The target was the PEP-CTERM protein-sorting domain-containing protein from Oxalobacteraceae.

Target sequence: MKKHICSVVATVAFAGAALFSQAAAAAVVDISSVPTAVTLANGGSLTFGDKFKSGNKDNFFNDHFTFNVAQLSNVNLVVTSTSTSAANGLNLTGLGLYDSANHSLLQGAQVLTGKDDKWTLSFANLAAGSYYVKVSGNLVSGAGATFSGNGSLVSAVPEPASYGMLLGGLGLLGFLARRRQKSA

Starting minibinder sequence: DDNAASKRYLRGIIRRTRAEMRAYAREMRALIRLARAIIRMLDEADDGGEISELIRLIKRLTEIVLRMIQRQLRQRLRAFRAVIRRLQRRLRAQ

Predicted complex (target, then binder):
Amino acid sequence: MKKHICSVVATVAFAGAALFSQAAAAAVVDISSVPTAVTLANGGSLTFGDKFKSGNKDNFFNDHFTFNVAQLSNVNLVVTSTSTSAANGLNLTGLGLYDSANHSLLQGAQVLTGKDDKWTLSFANLAAGSYYVKVSGNLVSGAGATFSGNGSLVSAVPEPASYGMLLGGLGLLGFLARRRQKSA
Amino acid sequence: DDNAASKRYLRGIIRRTRAEMRAYAREMRALIRLARAIIRMLDEADDGGEISELIRLIKRLTEIVLRMIQRQLRQRLRAFRAVIRRLQRRLRAQ
């Protein structure tokens, strides 16, 4: 199986041929992190993100954040990056939901741009399976920058137990009412 | 990577989604039967006596819950079927 490991490693190998690196100083570098699982909390909160070091002006990323869905669920995602101006930090250029066969299921929408980049994605009725979020962007300045992702993964199928408790209570009240009526 | 692996992947998701749908439907239909049994008990108990107002209130509340369960079951079955149709279209396309 061929791994799409680290475009950075491949770029370093070509930069080892090396004396053209100064002449090709305009070449941009893929600085994507390796795929990372999202942090999933009880209650269905998702968290993810990345941090990029200084010295990456104009370099780009396509980070993958993996997660599993145990049952039919709704997914809501927000990715943000804040900077002091549009000329600093990082620029978010995409937010996508993909299945484990690398098919795009939905591309998110940009809701804020400039110094406060914000992207959102909502997907209803996502089947049980394995998926990833792709966060794409580039560094605007030579300063380091971060982005943060937050979201929810909530079952689209409410637990029947809630109705069971409600009916259990109504049944008990009804039984007690019937018993009182018969006590005459 | 190849067409056969992609098709096995999609068939697997479809199979699991159908199983999830059937399990959900079984549970919700059992709750519908319970709600109807409570309503029958309360109808039989309502003799017009002193606590008949309370019995009728409990019956009305149970009927509201029954309608909620029925609506939820219909909505969720539609959602499951739409997901399955979407996956089947993807399976046929590649």

All structures and binding outcomes here were predicted from modeled complexes rather than measured.

## Trial 1: I58Q

The starting design served as the first reference. I58Q replaced Ile58 in the binder's second helix, which lay against Leu170, Leu173 and Gly174 on a target helix. The variant was predicted to bind far less tightly and was set aside. It could not be placed reliably on the target, so its contacts were unknown. A polar amide was probably a poor match for this nonpolar surface.

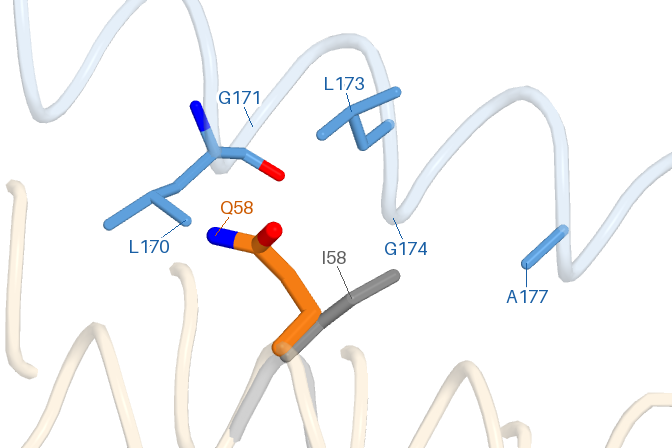
I58Q laid onto the reference pose near target Leu170, Leu173 and Gly174, with the old side chain gray, the new one orange and target residues blue. Dashes in these pictures mark polar contacts in a single prediction; the discussion ignores those that don't recur across predictions.

## Trial 2: L31S

L31S shortened a leucine in the binder's first helix that touched target Pro160, Tyr163 and Leu167. Predicted affinity stayed about level, and the reference was kept. Ser31 only grazed those residues and target Gly164. Neighboring binder side chains may have covered this patch well enough to make the leucine dispensable.

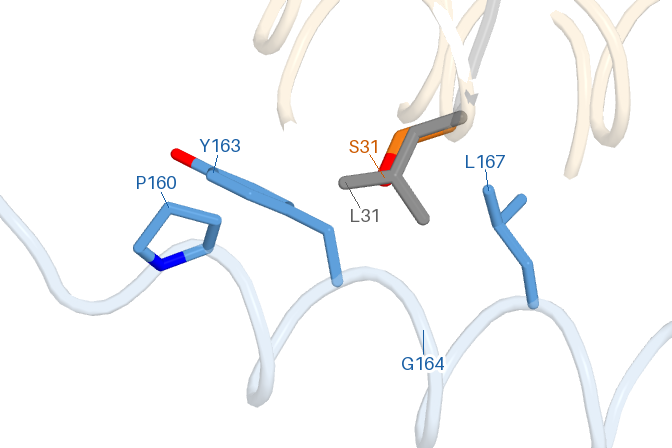
L31S beside target Pro160, Tyr163, Gly164 and Leu167.

## Trial 3: E27W and D47T

E27W replaced a first-helix glutamate resting on target Pro160, while D47T replaced a loop aspartate that lay against target Gln181 and hydrogen-bonded to it. For this pair, computed binding was steady, and neither substitution was retained. Trp27 still met Pro160 and Thr47 kept the hydrogen bond, suggesting that both largely repeated what their predecessors did.

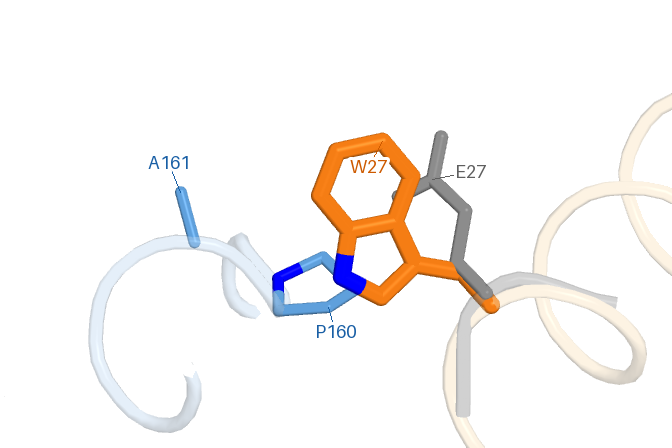
E27W beside target Pro160 and Ala161.

## Trial 4: Y24Q

Y24Q removed an aromatic ring in the first helix that sat against target Val157 and Pro160. With this substitution, the binder was expected to hold the target more loosely, so Tyr24 stayed.

Gln24 merely brushed target Gln71. Binder Glu27, Met28 and Gln72 also lost their respective contacts with target Pro160, Tyr163 and Pro158, although hydrogen bonds appeared elsewhere. The broad tyrosine ring probably both covered nonpolar surface and helped seat its neighbors.

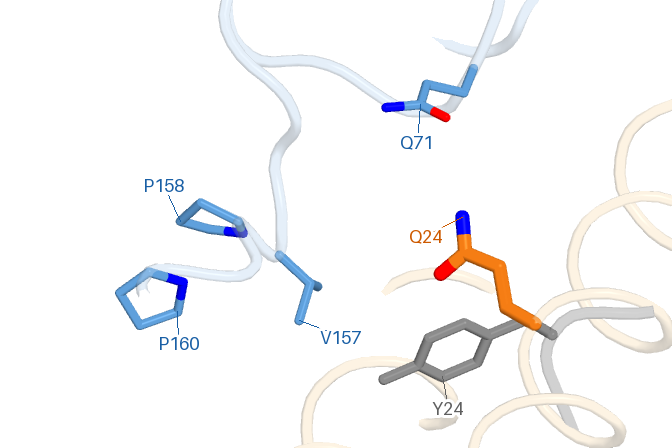
Y24Q among target Gln71, Val157, Pro158 and Pro160.

## Trial 5: R90M

R90M changed an arginine late in the second helix that formed a salt bridge with target Asp99 and a hydrogen bond with target His103. Modeled binding remained comparable, and the reference stood. Met90 settled against target His103 and Leu105, and binder Ser6 and Leu10 also engaged His103. These contacts may have offset the lost charge pair, which is often worth little when exposed to water.

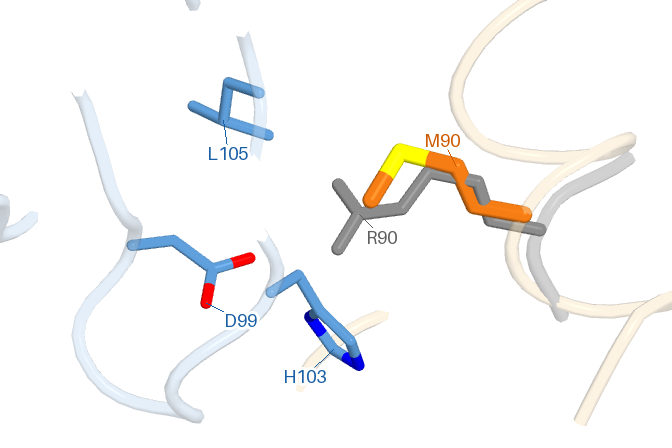
R90M near target Asp99, His103 and Leu105.

## Trial 6: I58L

I58L exchanged the isoleucine touching target Leu170, Leu173 and Gly174 for its isomer. This left a binder predicted to be about equally good, and Ile58 was kept. Of those partners, Leu58 retained only Leu173. Set beside I58Q, the result suggested that hydrophobic character mattered more here than exact shape.

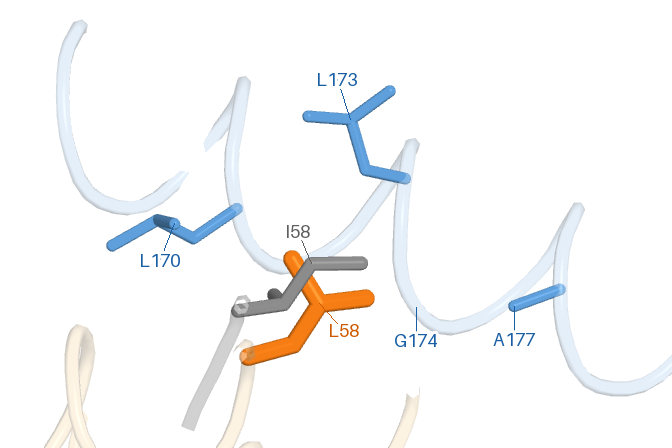
I58L facing target Leu170, Leu173, Gly174 and Ala177.

## Trial 7: R76S

R76S replaced a second-helix arginine that touched target Val157 and hydrogen-bonded to the backbone of target Ala156. The variant was predicted to bind more tightly and became the reference.

Ser76 gave up the hydrogen bond but stayed against Val157. Binder Tyr24 gained a hydrogen bond to the backbone of target Pro158, and binder Gln72 reached target Tyr163, while binder Leu31 and Phe80 lost contact with Tyr163 and Val157, respectively. Removing a long, charged side chain may have let the helices settle more favorably around this target loop.

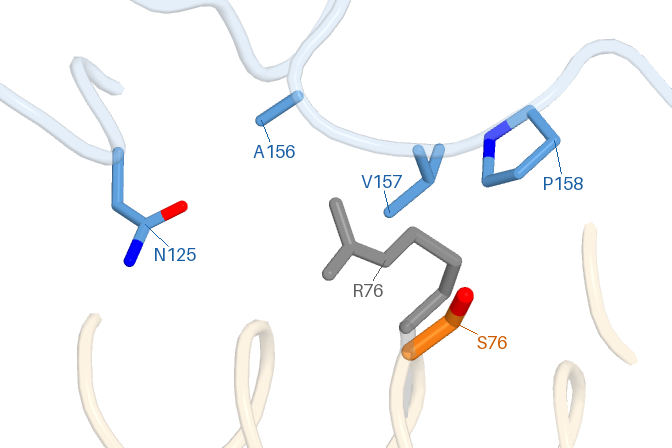
R76S near target Asn125, Ala156, Val157 and Pro158.

## Trial 8: Y9K and I69F

Y9K replaced a first-helix tyrosine lying against target Asp99 and Ala101, and I69F enlarged a second-helix isoleucine touching target Tyr163 and Leu167. Predicted affinity sank far below that of the reference, and both substitutions were dropped.

No dependable model of the complex emerged. Phenylalanine might have crowded the target helix, or lysine might have failed to replace the flat tyrosine surface. Neither was tested alone, so the loss could not be assigned.

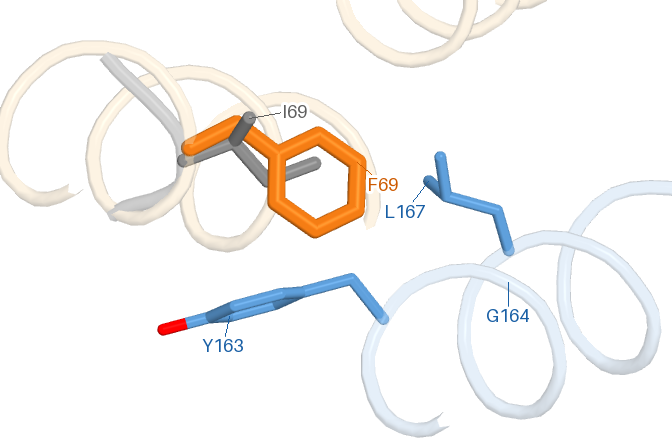
I69F laid onto the reference pose beside target Tyr163, Gly164 and Leu167.

## Trial 9: S6Y and I13M

S6Y and I13M altered lightly engaged positions in the first helix: Ser6 skimmed target His103, and Ile13 skimmed target Ala127 and Ala128. For this pair, computed binding was higher, and both joined R76S in the reference.

Tyr6 lay against target Asp99, Ala101 and His103 and hydrogen-bonded to Asp99, whereas Met13 made only glancing contacts. Binder Arg90 traded its bonds to Asp99 and His103 for a hydrogen bond to the backbone of target Ser104. The larger surface at position 6 offered a plausible explanation, but its contribution was not separated from that of Met13.

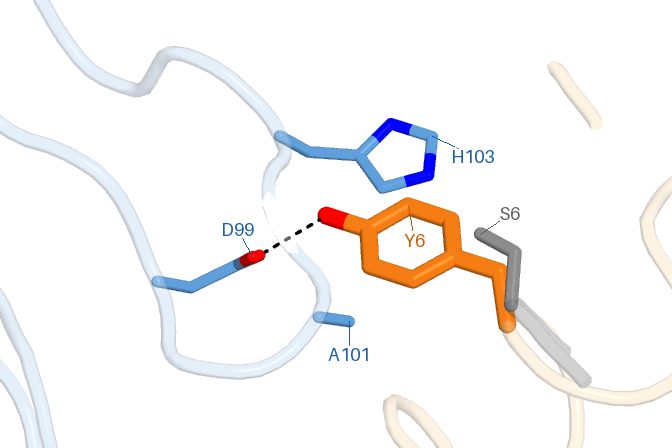
S6Y beside target Asp99, Ala101 and His103.

## Trial 10: I51L

I51L changed an isoleucine in the binder's loop that contacted target Ala177, Arg180 and Gln181. With leucine there, the binder was expected to bind much as before, and the substitution was not carried forward. Leu51 met the same residues, so the position of the side chain's branch apparently mattered little.

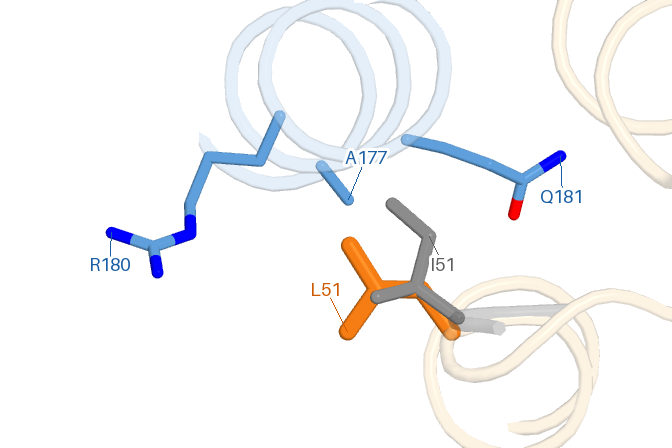
I51L beside target Ala177, Arg180 and Gln181.

## Trial 11: Y6M

Y6M removed the recently added tyrosine, which hydrogen-bonded to target Asp99 and also touched target Ala101 and His103. Modeled binding remained comparable, and Tyr6 stayed in the reference.

Met6 touched only Ala101, but binder Arg90 recovered its salt bridge to Asp99 and a contact with His103. The tyrosine's hydrogen bond thus seemed inessential, perhaps because binder positions 6 and 90 could compensate for each other on this patch.

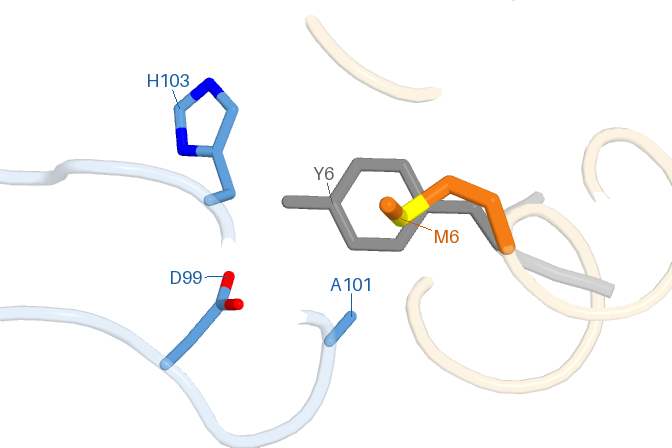
Y6M near target Asp99, Ala101 and His103.

## Trial 12: M68L

M68L replaced a second-helix methionine resting against target Tyr163. It left a binder of similar predicted strength and was not adopted. The shorter Leu68 scarcely reached the ring, implying that close contact from this position added little, possibly because other binder residues also surrounded Tyr163.

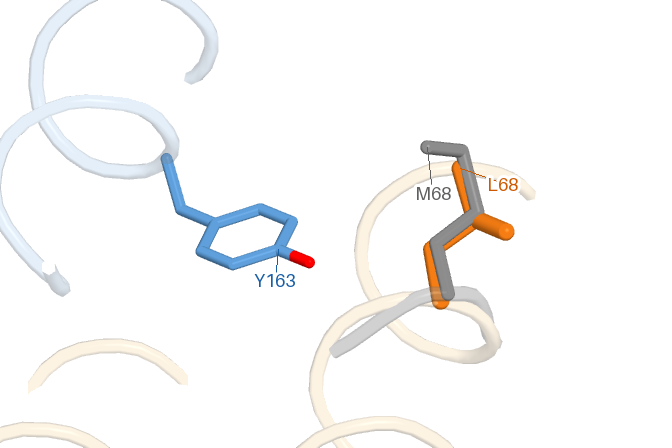
M68L beside target Tyr163.

## Trial 13: I38M and I51T

I38M changed a first-helix isoleucine touching target Leu167 and Gly171, while I51T changed the loop isoleucine touching target Ala177, Arg180 and Gln181. The variant was predicted to bind about as well as the reference, which was retained.

Met38 kept Leu167 and exchanged Gly171 for target Leu170. Thr51 let go of Ala177, which binder Leu54 picked up. Binder Ala45 gained a backbone hydrogen bond to Gln181, while binder Met41 and Leu42 lost target Gly174. Gains and losses may have roughly canceled.

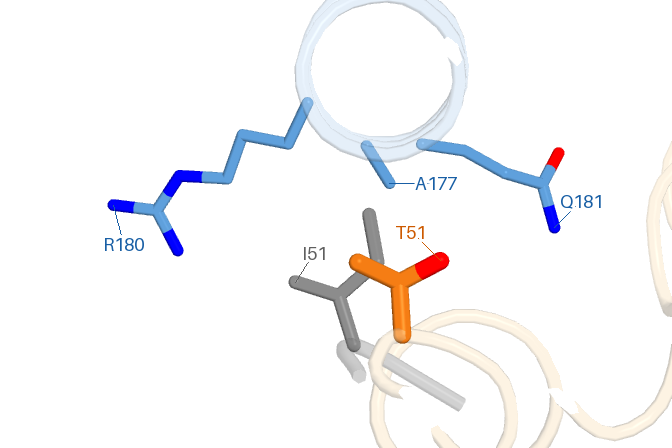
I51T near target Ala177, Arg180 and Gln181.

## Trial 14: V83A

V83A trimmed a second-helix valine that contacted target Leu72 and Asn125. Predicted affinity rose, and this variant became the reference.

Ala83 kept only the Asn125 contact, and nearby binder Arg86 gained a hydrogen bond to the backbone of target Ala124. The smaller side chain may have eased the approach to this target loop. Alanine also favors helices more than the beta-branched valine does, which could have helped.

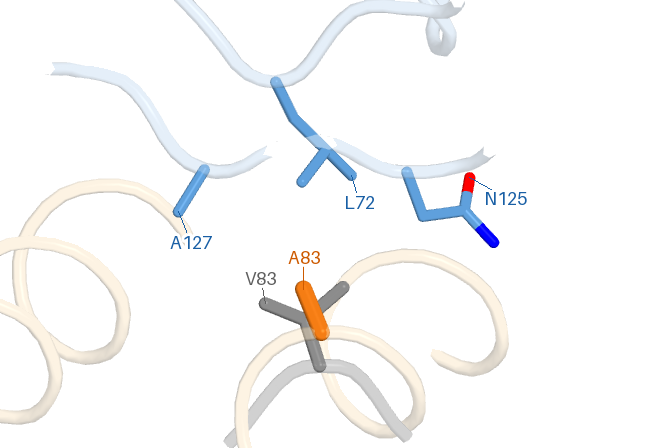
V83A among target Leu72, Asn125 and Ala127.

## Trial 15: D47L

D47L replaced the loop aspartate that hydrogen-bonded to target Gln181. Computed binding held steady, and Asp47 was kept. Leu47 leaned on Gln181 without a hydrogen bond, and binder Met41 gained contact with target Phe175. Together with the earlier D47T pairing, this suggested a tolerant position at the edge of the interface.

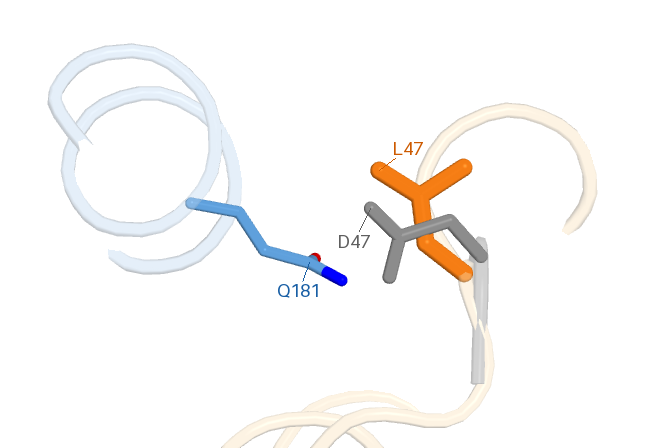
D47L beside target Gln181.

## What the predictions favored

The best design came from trial 14 and carried S6Y, I13M, R76S and V83A. It was predicted to bind far more tightly than the starting design, with a confidently modeled interface.

Final sequence: DDNAAYKRYLRGMIRRTRAEMRAYAREMRALIRLARAIIRMLDEADDGGEISELIRLIKRLTEIVLRMIQRQLRQSLRAFRAAIRRLQRRLRAQ

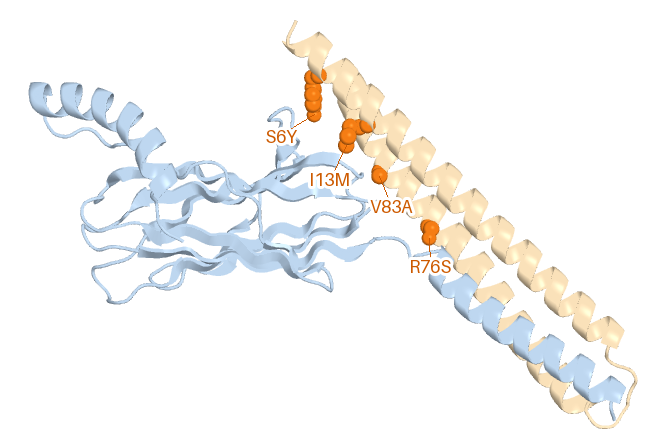
The final complex, with the target pale blue, the binder pale orange and the side chains that differ from the start as orange spheres.

The predictions favored a hydrophobic binder face along the target helix from Pro160 to Ala177, including Met28, Ile38, Ile58, Leu61, Val65 and Ile69, though not all were tested. Position 58 called for a nonpolar side chain, either isoleucine or leucine. Near the start of that target helix, binder position 24 favored a tyrosine ring against target Val157 and Pro160.

Beside the target loops at Val157 and Asn125, the models preferred small side chains: serine at binder position 76 and alanine at 83. Early in the first helix, they favored tyrosine or methionine at 6 together with methionine at 13. Binder positions 27, 31, 38, 47, 51, 68 and 90 tolerated the substitutions tried without clear predicted gain.

The predictions argued against glutamine at binder positions 58 or 24, against combining Lys9 with Phe69, and against the bulkier Arg76 and Val83, even though both touched more of the target than their replacements.